Minibinder variants against a ribonuclease P protein

The site on the ribonuclease P protein component from Flavobacteriales poses a mixed chemical problem: nonpolar side chains lie among many lysines and an arginine. A binder covering this surface displaces water from both oily and charged groups, which respond very differently to burial.

Target sequence: MPETPSFSFSKSERLKSKKLIEATFAAGQKFKAWPLVAKSMEAELPDDVRCQTLVSVSKRSFKRAVDRNRIKRLMREAWRLHKHTAYAALQKHEKQRALVLIYVGKELPTFEGMQASMQTLIAKMIEALEAPEPPQADPQNHG

Starting minibinder, 94 residues: GEEQFYELGMDAAYLVEILMDDYGEDDLEDNNPDYYVERFKGKLGSEKRKEVFREFAKLIIKVINEVSEEELEELARKFAKRMQEVYEEELANQ

Backbone model:
Amino acid sequence: MPETPSFSFSKSERLKSKKLIEATFAAGQKFKAWPLVAKSMEAELPDDVRCQTLVSVSKRSFKRAVDRNRIKRLMREAWRLHKHTAYAALQKHEKQRALVLIYVGKELPTFEGMQASMQTLIAKMIEALEAPEPPQADPQNHG
Amino acid sequence: GEEQFYELGMDAAYLVEILMDDYGEDDLEDNNPDYYVERFKGKLGSEKRKEVFREFAKLIIKVINEVSEEELEELARKFAKRMQEVYEEELANQ
């Protein structure tokens, strides 16, 4: 329904390509909004998809899968509720992105805290979309 | 610089964790560190820097599920320092 924002997180919006996940970590931009870390890069996606997103939770702080799955659920819910601003920015700039979101906190989040961090993270990603891309800082090149 | 190598190390560690967690059925416990050298080769450069990274990946594969975030950051800082030392040595030899 084009007149109502979708809060779904459909299969087409899920990042599952191992090759694209690997490329995103190797070459993507990093964004931080504690306790979230994001890696994101330009990607070729289906025409009606602005972004493909993967959520992950660090095993280092959460040994039990049930706790990690609970945090992943909160991350997905926060993304669903706030992704529309990211999608609008991507559409405006005619961009498509792969996105990996990682929870690196030590404690279970509240949903309110997760939303606040997600909104901050999205704002940083939008800001980066609107700024000129700096020359790549490359440890392999002399400075 | 050293900070960029630190971020590279952290990125590699997160990828190891994701692949081990999301693709455990592919027997990632036996992952060859060369898998990660290949994926990151565009940021590694020389063969000597690839070897430093290989040793880091080998360590991370073994310990990623046992270390705290603070311990991981410490390992990545050591990796970054070593990469920077090699980079500077190679620059001096140009």

All structures and binding outcomes here are computed predictions, with no measurements behind them. Each mutant is made from the current lead, initially the starting design, and compared with it.

Judge the Y14D mutant: does predicted binding drop?

Result: Yes, it drops sharply. Tyr14, in binder helix 1, rests against target Phe25, Ile102 and Val104. The mutant has no reliable modelled pose, probably because a short, charged aspartate cannot replace an aromatic ring on this nonpolar patch.

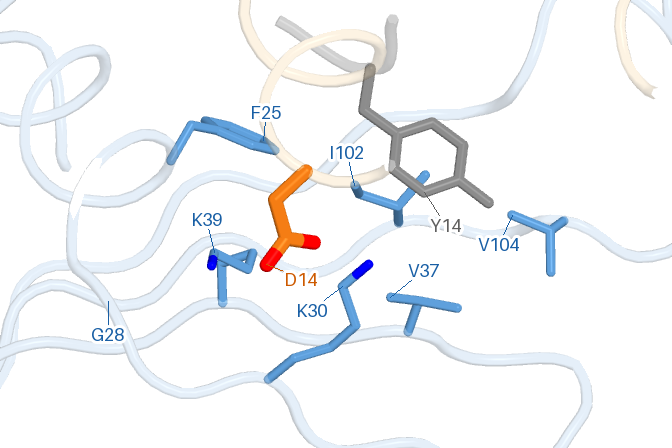
Y14D is overlaid on the earlier pose near target Phe25, Ile102 and Val104, with the old side chain gray, the new one orange and target residues blue. Dashes in these pictures mark polar contacts in a single prediction; some don't hold up in repeat predictions, and the text doesn't count them.

Do L15R and D26L together make the binder bind better?

Result: No, it is predicted to bind far worse. Binder Leu15, in helix 1, lies against target Glu22 and Phe25, while the binder's loop residue Asp26 makes no lasting contact. The mutant cannot be placed with confidence, and this pair alone cannot assign the blame.

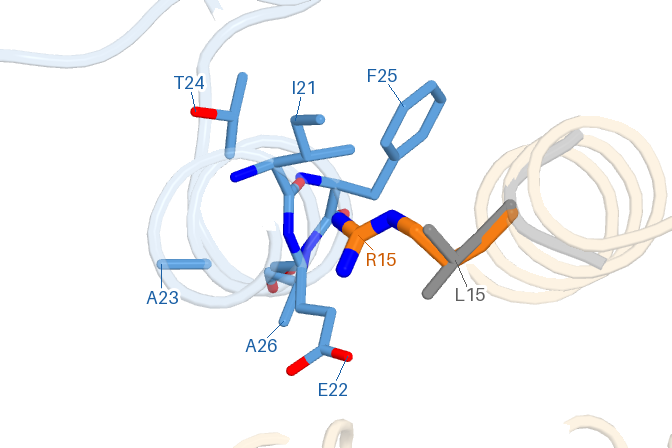
L15R is overlaid on the earlier pose near target Ile21, Glu22 and Phe25.

Is binding enhanced by L15R alone?

Result: No, predicted binding is greatly diminished. Again no dependable pose emerges, so L15R suffices to cause the loss. Although target Glu22 is nearby, arginine likely fits poorly where leucine covers target Phe25.

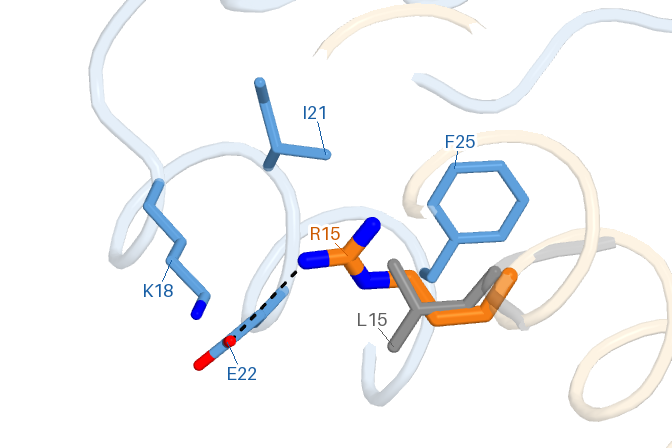
L15R is shown with target Lys18, Ile21, Glu22 and Phe25.

Is the K43R mutant a poorer binder than the current lead?

Result: No, it is predicted to be better and becomes the current lead. In binder helix 2, Lys43 touches target Ala26 and hydrogen-bonds to its backbone. Arg43 bonds to the backbones of both target Phe25 and Ala26. Its broader set of donors may outweigh the nearby positive charge of target Lys39 and the lost contact between binder Tyr14 and target Val104.

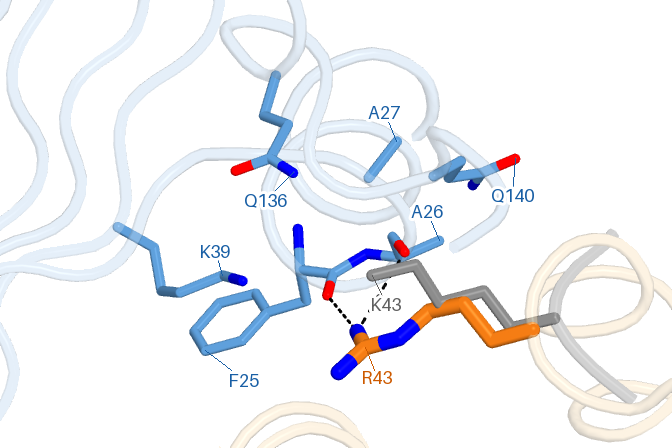
K43R is shown with target Phe25, Ala26 and Lys39.

For D22E with R39V, in which direction does predicted binding move, if any?

Result: Upward, by a large margin, and both changes are kept. In binder helix 1, Glu22 retains aspartate's salt bridge to target Lys72 and also reaches target Leu54. In helix 2, Val39 packs against the target's own Glu22, replacing arginine's salt bridge. Binder Ile18 also gains contact with target Ile102. Added packing may explain the gain, but neither change can be credited alone.

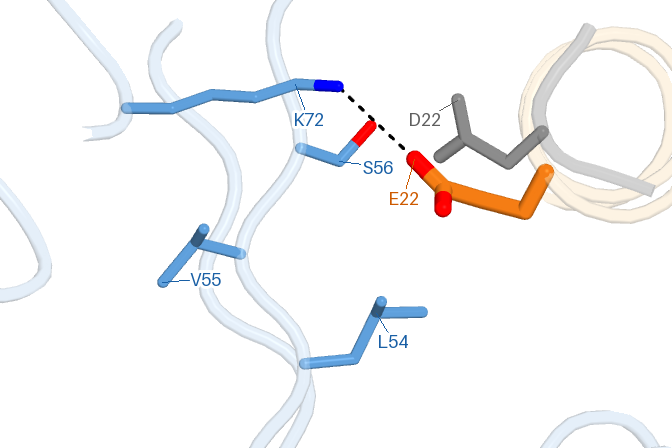
D22E is shown with target Leu54, Ser56 and Lys72.

Judge the D30I mutant: does predicted binding drop?

Result: No, it climbs, and D30I is carried forward. The binder's loop residue Asp30 forms a salt bridge with target Lys18, which Ile30 only grazes. Binder Glu29 takes over that bridge, and binder Glu25 pairs with target Lys59, though binder Leu15, Leu19 and Asp21 lose some packing. The benefit may come indirectly from a rearranged loop.

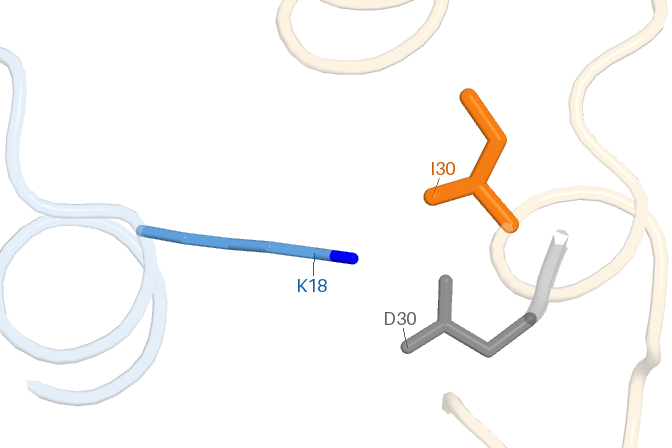
D30I is shown with target Lys18.

Do E17L and F40W together make the binder bind better?

Result: No, it is predicted to bind far worse. In binder helix 1, Leu17 still touches target Ser58 but loses glutamate's hydrogen bond to the target Lys59 backbone and its salt bridge to target Arg60. In helix 2, Trp40 covers target Phe25 and Ala26 as phenylalanine does. Lost polar contacts are a plausible cause, but the bulkier ring may contribute.

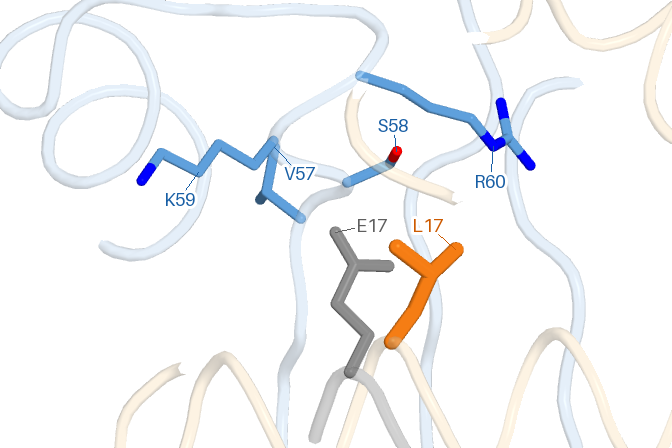
E17L is shown with target Ser58, Lys59 and Arg60.

Is binding enhanced by D11N?

Result: No, predicted binding is diminished. Asp11, in binder helix 1, forms salt bridges with target Lys30 and Lys39, whereas Asn11 only brushes target Phe25 and Lys39. Binder Arg43 also loses its bond to the target Phe25 backbone. Since asparagine and aspartate are similar in size, the missing charge probably matters most.

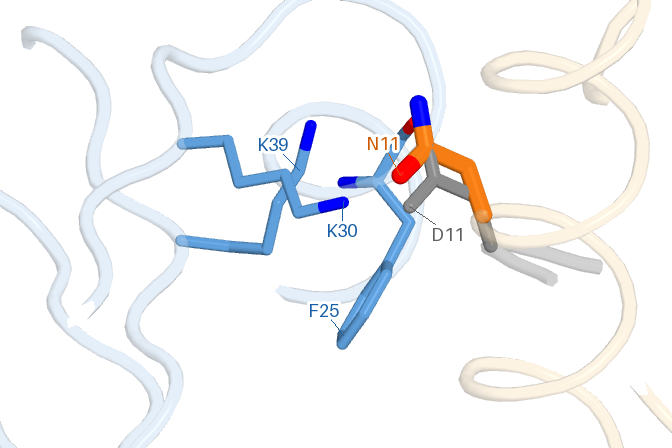
D11N is shown with target Phe25, Lys30 and Lys39.

Is the E17D mutant a poorer binder than the current lead?

Result: No, it is predicted to be about equivalent, and the lead stays. The shorter binder Asp17 gives up contacts with target Ser58 and Lys59 but keeps the bridge to Arg60, suggesting that charge matters more than reach here. A new bond from the binder Asn65 backbone to target Lys63 may also compensate.

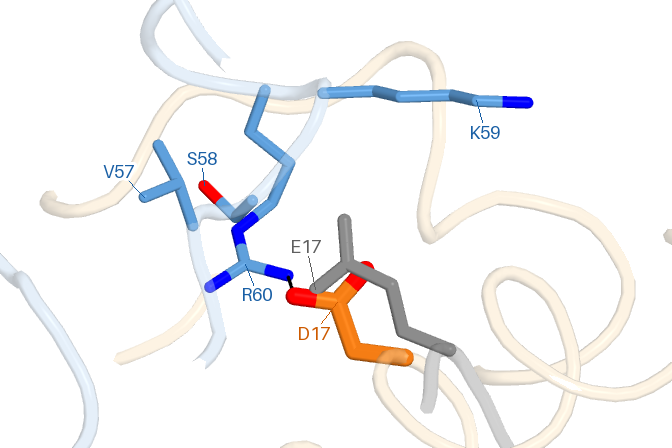
E17D is shown with target Ser58, Lys59 and Arg60.

For R43M with S68V, which way does predicted binding move, if at all?

Result: Steeply downward. Binder Met43 cannot make arginine's hydrogen bonds to the backbones of target Phe25 and Ala26, and loop residue Val68 loses serine's faint contact with target Arg60. Salt bridges also vanish from binder Glu17 and Glu69 to target Arg60, and from binder Glu70 to target Lys106. Either change could drive this loss of polar contacts.

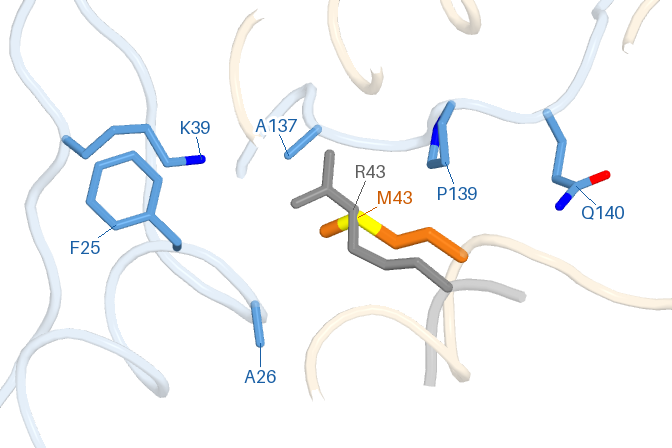
R43M is shown with target Phe25, Ala26 and Lys39.

Judge the mutant with I18V and E66F: does predicted binding drop?

Result: No, it climbs, and both changes join the current lead. In binder helix 1, Ile18 meets target Phe25 and Ser56, while Val18 meets Phe25, Val100 and Ile102. The binder's loop residue Phe66 skims target Arg60, where glutamate has no stable contact. Binder Asp21 gains hydrogen bonds to target Ser56 and the Val57 backbone, while binder Glu17 loses its bond to target Lys59. The smaller valine may let the helix settle, but its effect is not isolated.

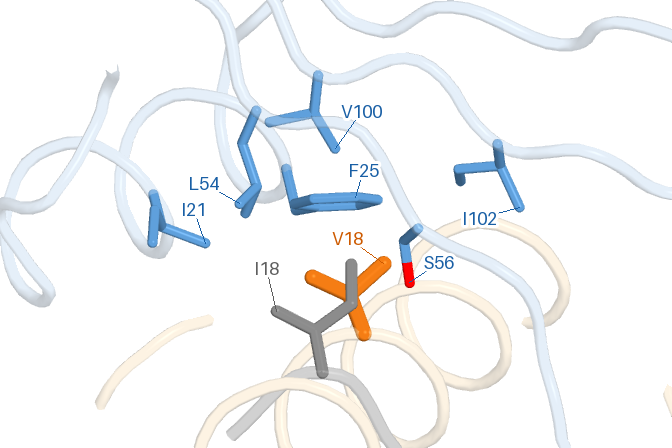
I18V is shown with target Phe25, Ser56, Val100 and Ile102.

Do V39L and F40D together make the binder bind better?

Result: No, it is predicted to bind far worse. Binder Leu39 keeps valine's contact with target Glu22, but binder Asp40 leaves target Phe25 and scarcely reaches Ala26. Binder Arg43 loses its bond to the target Phe25 backbone too. Replacing a ring with a charge beside nonpolar residues is the likelier cause, though V39L is not tested alone.

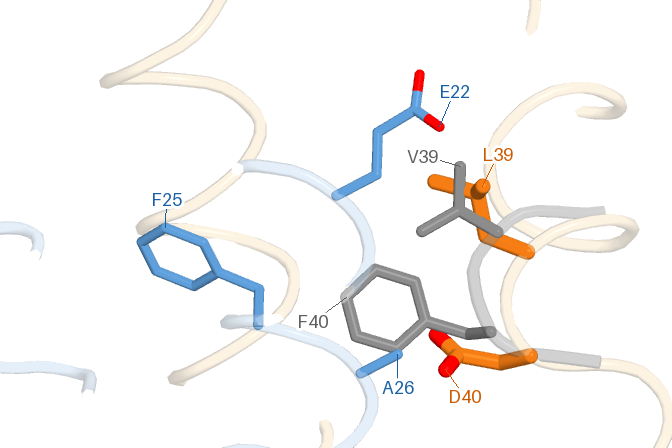
V39L and F40D are shown with target Glu22, Phe25 and Ala26.

Is binding enhanced by F40L?

Result: No, predicted binding is essentially unaltered, and Phe40 stays. Binder Leu40 keeps contact with target Ala26 but not Phe25. A smaller nonpolar side chain apparently suffices here.

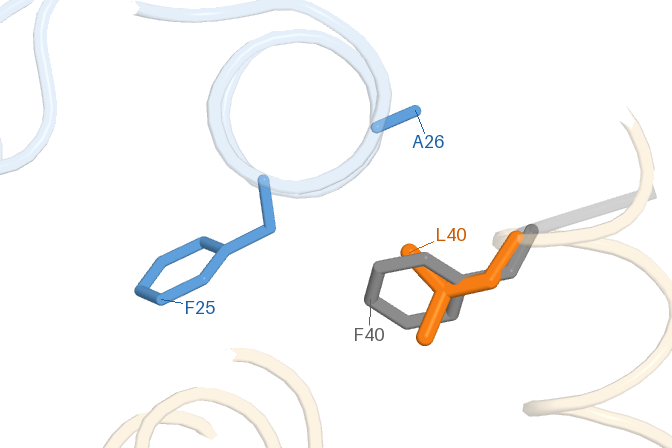
F40L is shown with target Phe25 and Ala26.

Is the R49S mutant a poorer binder than the current lead?

Result: No, it is predicted to be comparable, and the change is not kept. Arg49, in binder helix 3, only glances off target Asn141, and Ser49 has no persistent contact, so there is probably little to lose.

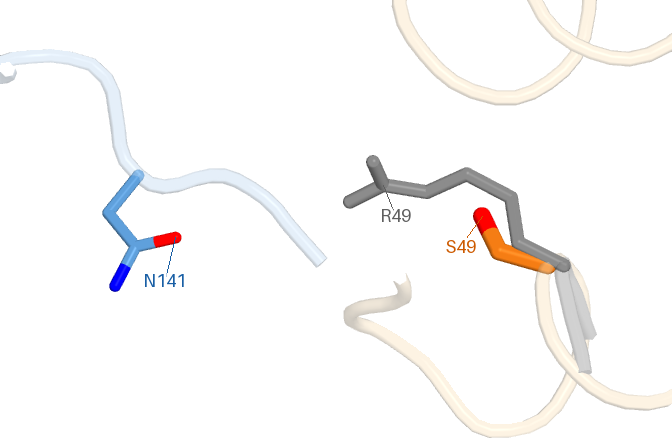
R49S is shown with target Asn141.

For N65Q, what is the direction of any shift in predicted binding?

Result: There is no clear shift, and Asn65 stays. Either residue in this binder loop bonds to target Lys63 through its own backbone, which may explain the tolerance. Gln65 adds packing against target Lys59, while binder Glu25 loses its packing there.

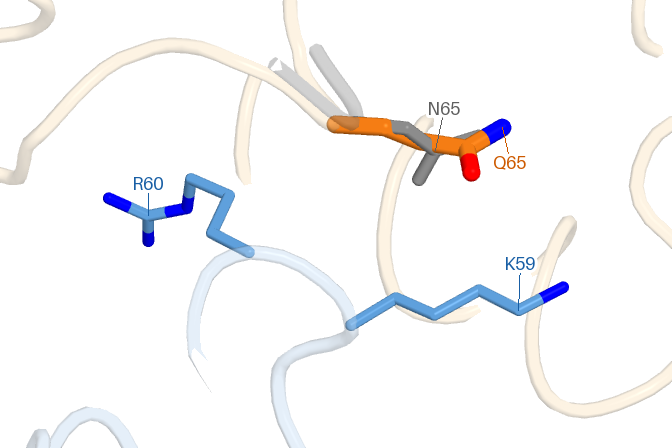
N65Q is shown with target Lys59 and Arg60.

Judge the E69Y mutant: does predicted binding drop?

Result: No, it holds about steady, and the lead is unchanged. In binder helix 4, glutamate's salt bridge to target Arg60 gives way to tyrosine packing against target Trp34, apparently an even trade.

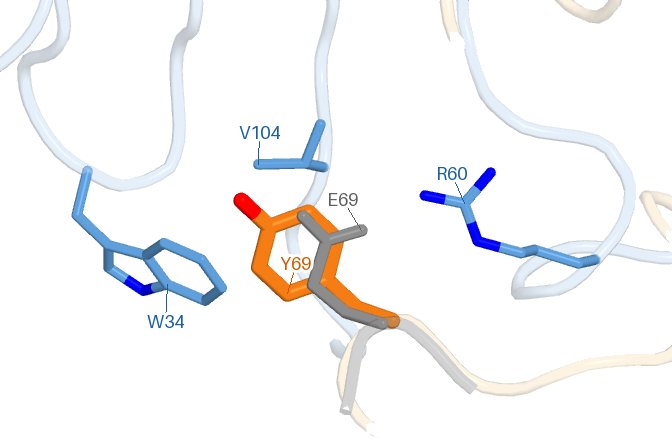
E69Y is shown with target Trp34, Arg60 and Val104.

The best design overall carries I18V, D22E, D30I, R39V, K43R and E66F. It is predicted to bind far better than the start, with a confidently modelled interface.

Final sequence: GEEQFYELGMDAAYLVEVLMDEYGEDDLEINNPDYYVEVFKGRLGSEKRKEVFREFAKLIIKVINFVSEEELEELARKFAKRMQEVYEEELANQ

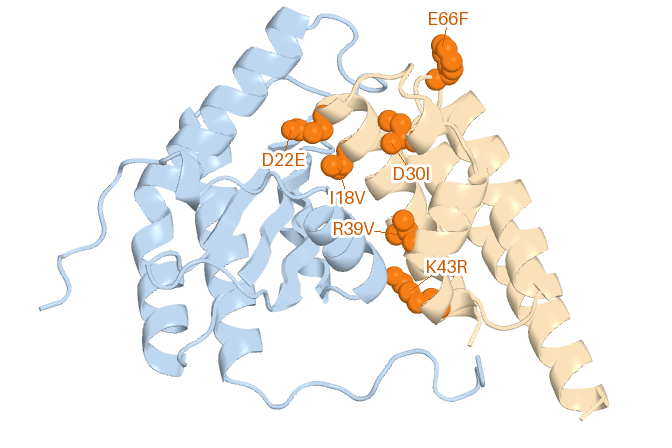
The final complex shows the target in pale blue, the binder in pale orange and side chains that differ from the start as orange spheres.

The predictions favor nonpolar packing around target Phe25, supplied by binder Tyr14, Leu15, a compact Val18, and phenylalanine or leucine at position 40. Around that core they favor acids facing the target's positive charges: binder Asp11 toward target Lys30 and Lys39, and glutamate or aspartate at binder position 17 toward target Arg60. Arginine is preferred at binder position 43, where it bonds to the target backbone, and isoleucine beats aspartate at position 30. Binder Glu22 with Val39, and Val18 with Phe66, are supported only as pairs, while positions 49, 65 and 69 tolerate the changes tried. The predictions argue against placing charge at binder positions 14, 15 and probably 40, or removing it from 11 and possibly 17 and 43.